The starting design was an 86-residue minibinder that sat edge to edge with a β-strand of 6,7-dimethyl-8-ribityllumazine synthase 2 from Brucella abortus. All structures and binding changes described here were predicted by computation, and none was confirmed by measurement.

Target sequence: MNQSCPNKTSFKIAFIQARWHADIVDEARKSFVAELAAKTGGSVEVEIFDVPGAYEIPLHAKTLARTGRYAAIVGAAFVIDGGIYRHDFVATAVINGMMQVQLETEVPVLSVVLTPHHFHESKEHHDFFHAHFKVKGVEAAHAALQIVSERSRIAALV

Starting binder: MPTIKEAFDDLVKVFGDEEIVKKALEDIVAQKKENDKEPKIPNRARIFILNVDGLTMIYEFKEGGIADAEFIDPNGKEFPVEFKAN

Co-folded model of the target and the binder:
Amino acid sequence: MNQSCPNKTSFKIAFIQARWHADIVDEARKSFVAELAAKTGGSVEVEIFDVPGAYEIPLHAKTLARTGRYAAIVGAAFVIDGGIYRHDFVATAVINGMMQVQLETEVPVLSVVLTPHHFHESKEHHDFFHAHFKVKGVEAAHAALQIVSERSRIAALV
Amino acid sequence: MPTIKEAFDDLVKVFGDEEIVKKALEDIVAQKKENDKEPKIPNRARIFILNVDGLTMIYEFKEGGIADAEFIDPNGKEFPVEFKAN
């Protein structure tokens, strides 16, 4: 018997990943894919898109949402100080932009855009955030499955 | 690199269920057919996840049409497999 996911046998997710601190950010993508595979009862396609940094995520998400191809979009980035400017303003702008995209396009946009209060270039901080992005990737997979399922249910009311 | 038939035989030895493995490989071949209809886009990475009767596959098509698959049994044990999809 084919595993019946009642609403669909196939849907697509776009995963947008910033390339600054890619060794840390990649852990979210890896855990996201692994957890989707562990939890899905049907088929899922994950399409990976590289962007230079977090600032490019909202526009890329909007472009992808407008294609109508994706049931959900994930944006992942690690936003830390670049020295002379405030990274918290960048992170706030990015998260607000992602929220605006999902409300405007009605495609869920899930955030794995993290900005720590403090970050030092040390092995201890690196290893902490390397592990933490794995956790966030798992959480994003659960959220993606839940919201795609719920939106399918809502669509069936029409 | 193994052919589809060789991969089939190896996976049947591991999973012990010829019908599930057949369905899984047929689905990969069908997905390759659909993938080949898509325009070639540089730096496009597409990862496919499929569950067939409790057998989970994670696979990606490489340049040249070669599938690179990981098969996962219902207990979570992983079996990486590489084969040509045509």

The binder's first strand extended the target's sheet, with Ala45, Ile47, Ile49 and Asn51 making backbone hydrogen bonds to target Ile48, Val46, Val44 and Gly42, respectively. Binder Ile47 and Ile49, joined by Thr56 and Ile58 from the second strand, covered a hydrophobic patch formed by Val33, Leu36 and Ala37 on a target helix. Nearby, charged binder residues faced target Lys12, Glu45, Glu47 and Arg69. Each mutant was made from, and compared with, the parent sequence, meaning the best design up to that point.

The first mutant combined L50Y and V52T in the binder's first strand. Leu50 rested against target Ser43, while Val52 had no regular partner. Predicted affinity was about unchanged, and neither substitution was kept. Tyr50 retained the Ser43 contact and hydrogen-bonded to the backbone of target Ser4, and Thr52 grazed target Gln3. Contacts so near a chain end, which is often flexible, may be worth little.

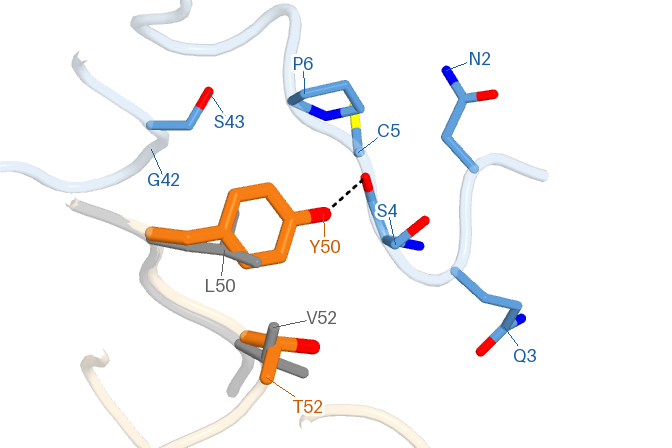
L50Y and V52T near target Gln3, Ser4 and Ser43, with old side chains in gray, new ones in orange and target residues in blue. Each close-up shows one of several predicted models, with close polar atoms joined by dashes; the discussion ignores those that don't recur across predictions.

I47Y and I49S replaced the isoleucines lying against target Val33 and Ile48, and against Leu36, Ala37 and Val44, respectively. The mutant was far less likely to bind, by the model, and had no reliable placement. A bulky tyrosine and a small, polar serine may both fit the hydrophobic patch poorly, though their effects could not be separated.

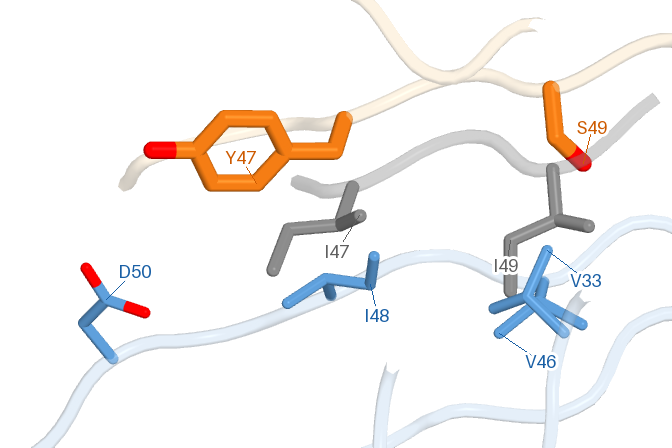
I47Y and I49S with the parent superimposed, alongside target Val33, Val46 and Ile48.

I47Q changed the same partner of target Val33 and Ile48, this time with D53W at a loop position that made no lasting contact. The pair underperformed badly in silico, leaving the binding mode uncertain. Burying a polar amide among hydrocarbons is usually costly, but the tryptophan could also have been responsible.

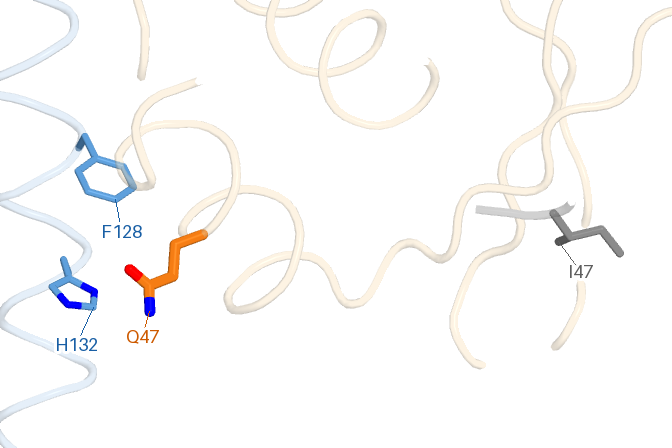
I47Q with the parent superimposed, alongside target Phe128 and His132.

Next came F48I, I49V and D53E. Binder Phe48 lay against target Glu45, Ile49 filled part of the hydrophobic patch, and Asp53 was free of the target. Predicted affinity decreased sharply, and the model found no convincing arrangement. Smaller side chains may have loosened the packing along the strand, although no single substitution could be blamed.

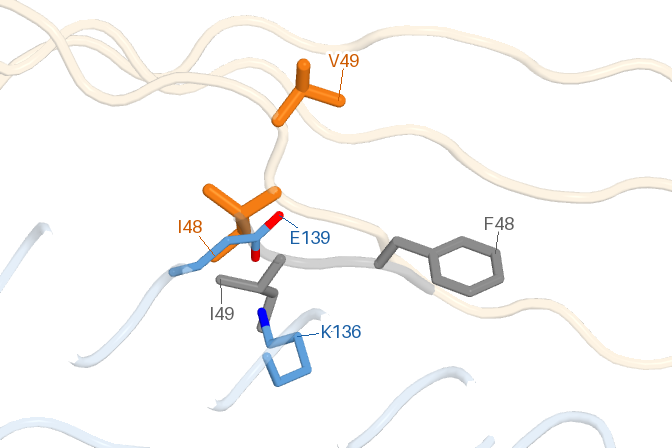
F48I and I49V overlaid on the parent, with target Lys136 and Glu139.

D53Y changed only that loop aspartate, which had no consistent target partner. The mutant was predicted to bind far more weakly and could not be placed with confidence. Interface contacts did not explain this. Aspartate often favors tight turns, so it may have supported the connection between the binder's first two strands.

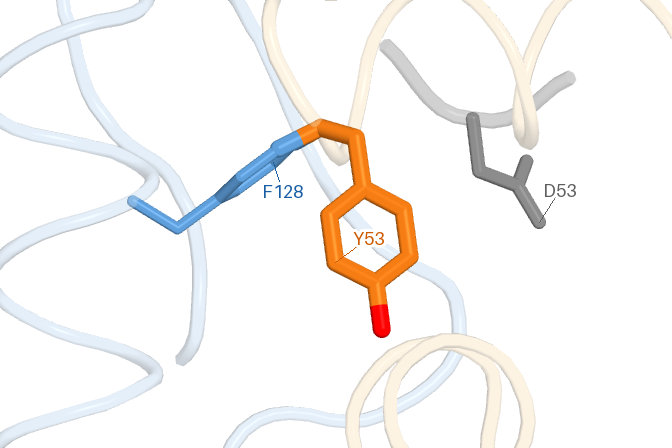
D53Y overlaid on the parent, with target Phe128.

T56N replaced a second-strand threonine that touched target Ala37. Binding became much less likely, by the model, with no dependable structure for the complex. Threonine is β-branched, which suits a strand, and offers a methyl group for packing. Asparagine lacks both features, which probably mattered here.

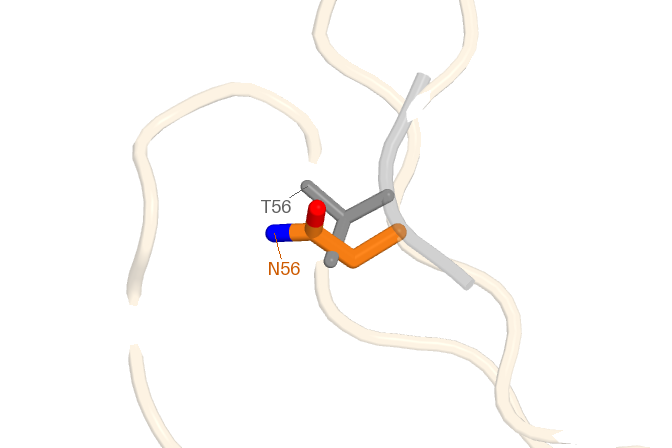
T56N overlaid on the parent, with no target residue close enough to draw.

V12I and D36E, at binder helix positions without regular target contacts, accompanied R44A, in a loop where Arg44 formed a salt bridge with target Glu47 near the positive Lys12 and Arg69. This mutant underperformed in silico, and its position on the target was doubtful. Loss of the salt bridge was a plausible cause, though the helix substitutions may have contributed.

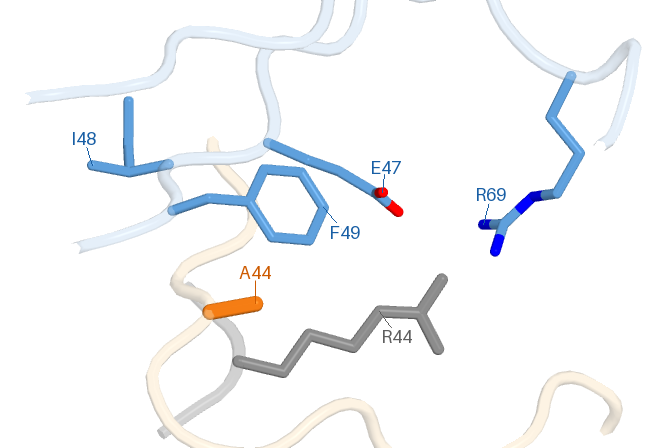
R44A near target Glu47, Phe49 and Arg69.

R44Y replaced the same partner of target Glu47, together with V81I in the binder's fourth strand and A85V in its tail, neither site engaging the target. Predicted affinity decreased greatly, and no trustworthy complex emerged. Like alanine, tyrosine cannot form the salt bridge, so both results were consistent with a need for arginine without isolating it.

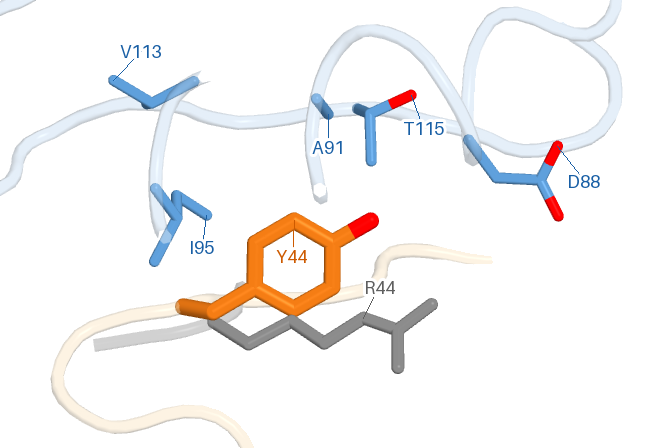
R44Y with the parent superimposed, alongside target Asp88, Ala91 and Ile95.

Q31M and A45R were then made, still on the starting design. Gln31, in the binder's second helix, had no stable contact, while Ala45 met target Ile48 through both packing and backbone pairing. The mutant was predicted to bind far more tightly and became the parent sequence. Arg45 kept both interactions, Met31 stayed off the target, and binder Asn51 now touched target Gly41. Arginine's long hydrocarbon stem may have covered Ile48 better, despite the like charge of nearby target Arg29, but methionine could also have helped by stabilizing its helix.

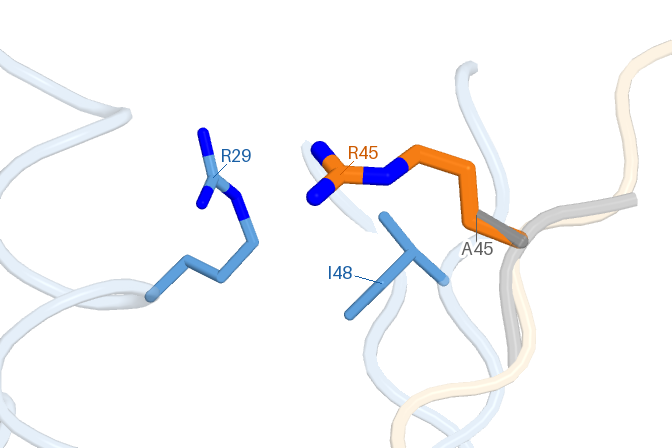
A45R beside target Arg29 and Ile48.

D36K reversed a charge in the binder's second helix, where the aspartate had no persistent target contact. Predicted affinity increased, and the substitution was carried forward. Lys36 found no partner either, but the binder shifted on the target, and its Arg46 lost a salt bridge to target Glu47. The contacts offered no clear explanation, though a change in overall charge balance might have helped.

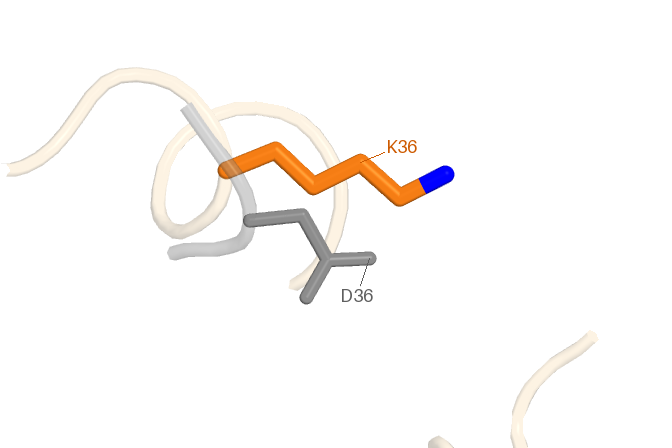
D36K, with no target residue near enough to be shown.

L50R and F79L altered the leucine against target Ser43 and a fourth-strand phenylalanine outside the interface. The mutant performed about the same in silico, so the parent sequence stayed. Arg50 added a hydrogen bond to Ser43 and binder Ile49 reached target Val33, while binder Asn51 let go of target Gly41 and Gly42. These gains and losses may have cancelled.

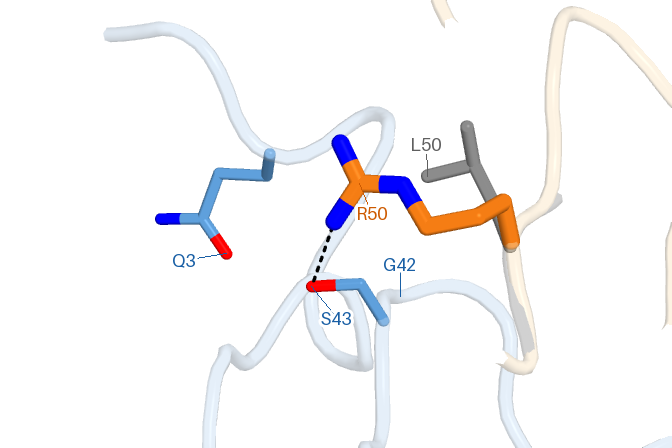
L50R near target Gln3, Gly42 and Ser43.

L50R and F79L were tried again with E78S, also in the fourth strand. Of the old residues, only Leu50 consistently touched the target, at Ser43. This mutant outperformed the parent sequence in silico, and all three substitutions were kept. The contacts changed just as they had without E78S, which pointed to that substitution as the difference in this background. Ser78 had no steady partner, so its effect was presumably indirect. Like D36K, it made the binder less negative.

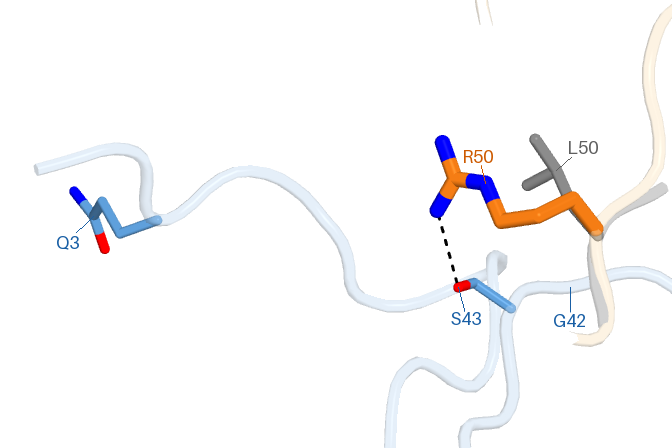
L50R in the mutant containing E78S, with target Gln3, Gly42 and Ser43.

A30E, E38I and I49V followed. Binder Ala30 was a helix residue outside the interface, Glu38 reached from a loop to form salt bridges with target Lys12 and Arg69, and Ile49 touched target Val33, Leu36, Ala37 and Val44. The mutant was predicted to bind much more weakly. Neither Glu30 nor Ile38 held a target contact, and the shorter Val49 kept its backbone pairing but no longer reached Val33 or Leu36. Lost charge pairing and thinner packing were both likely causes, which new contacts with target Phe49 and Glu47 did not offset.

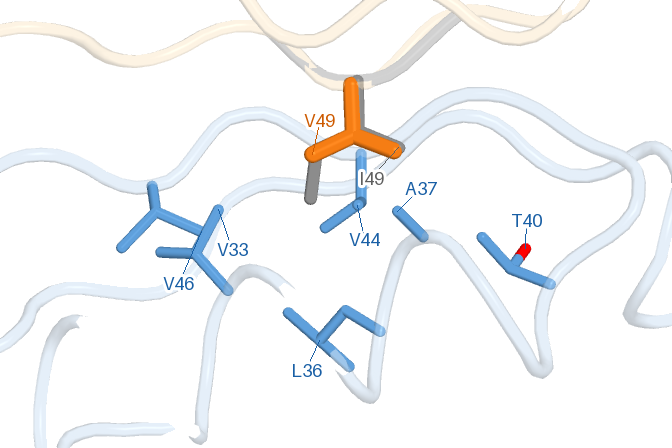
I49V among target Val33, Leu36, Ala37 and Val44.

E38W, F48W and T56I replaced the glutamate paired with target Lys12 and Arg69, the phenylalanine on Glu45 and the threonine on Ala37. Predicted affinity decreased steeply. Trp48 and Ile56 kept the old partners, but Trp38 had none. Binder Arg46 also lost its salt bridge to target Glu45 and Arg50 its packing against Ser43, although Asn51 gained hydrogen bonds to the target backbone. Disruption of the charged network seemed a reasonable explanation, with each substitution's share unknown.

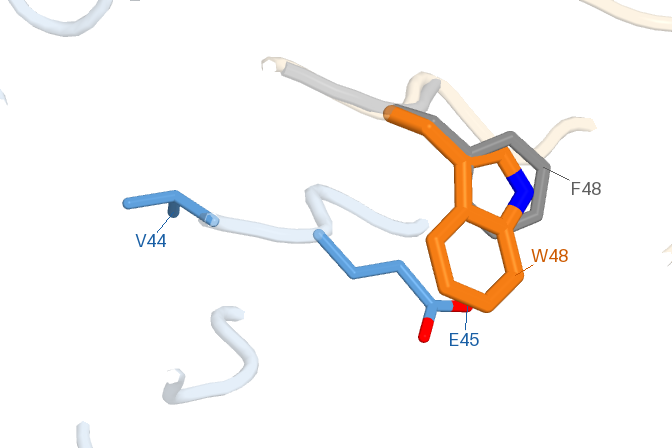
F48W beside target Val44 and Glu45.

R46K exchanged a first-strand arginine that formed a salt bridge with target Glu45 and leaned on Glu47, close to Lys12. The mutant was less likely to bind, by the model. Lys46 paired with Glu47 instead and approached the positive target Arg69, while binder Glu38 came near both target glutamates. Arginine's reach and broad charged tip probably suited this cluster better than lysine's single amine.

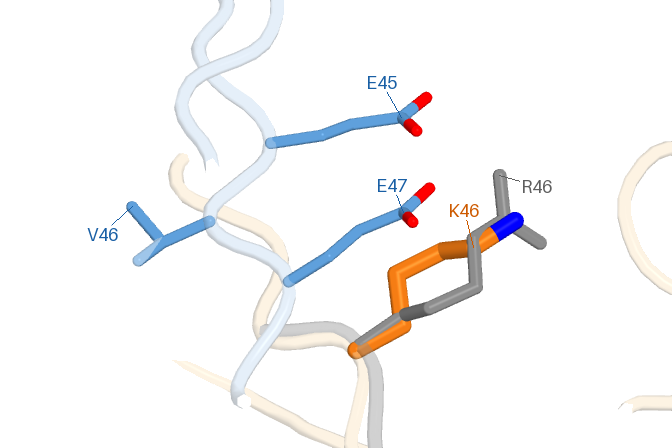
R46K beside target Glu45, Val46 and Glu47.

The best design overall carried Q31M, D36K, A45R, L50R, E78S and F79L. It had a confidently modelled interface and was predicted to bind far more tightly than the starting design.

Final binder: MPTIKEAFDDLVKVFGDEEIVKKALEDIVAMKKENKKEPKIPNRRRIFIRNVDGLTMIYEFKEGGIADAEFIDPNGKSLPVEFKAN

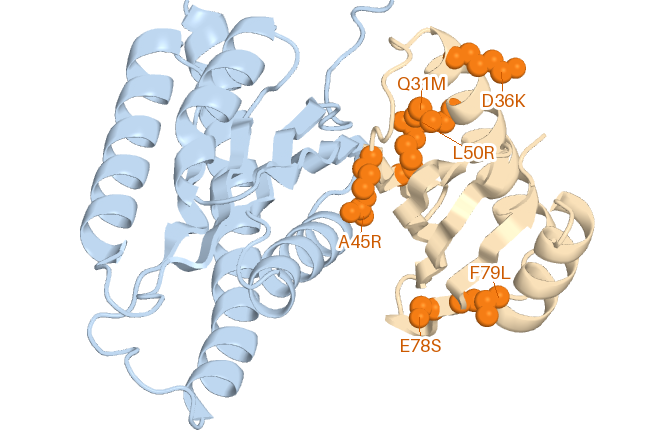
The final complex, with the target in pale blue, the binder in pale orange and side chains that differ from the start as orange spheres.

For this target, the predictions favored a binder strand that paired its backbone with target Val44, Val46 and Ile48 while covering the adjacent helix with branched side chains. Binder Ile47 and Ile49 carried that packing, supported by Thr56 and the untested Ile58. Around them, the preferred design had Glu38 for target Lys12 and Arg69, Arg44 for Glu47, and Arg46 and Phe48 for Glu45. Arginine also suited binder position 45 and was accepted at 50, though neither was tested alone. Away from the interface, removing negative charge at binder positions 36 and 78 improved predicted binding.

The predictions argued most directly against lysine at binder position 46, tyrosine at 53 and asparagine at 56. With less certainty, because the substitutions came in combination, they also discouraged polar or smaller replacements for Ile47 and Ile49, and uncharged replacements for Glu38 and Arg44.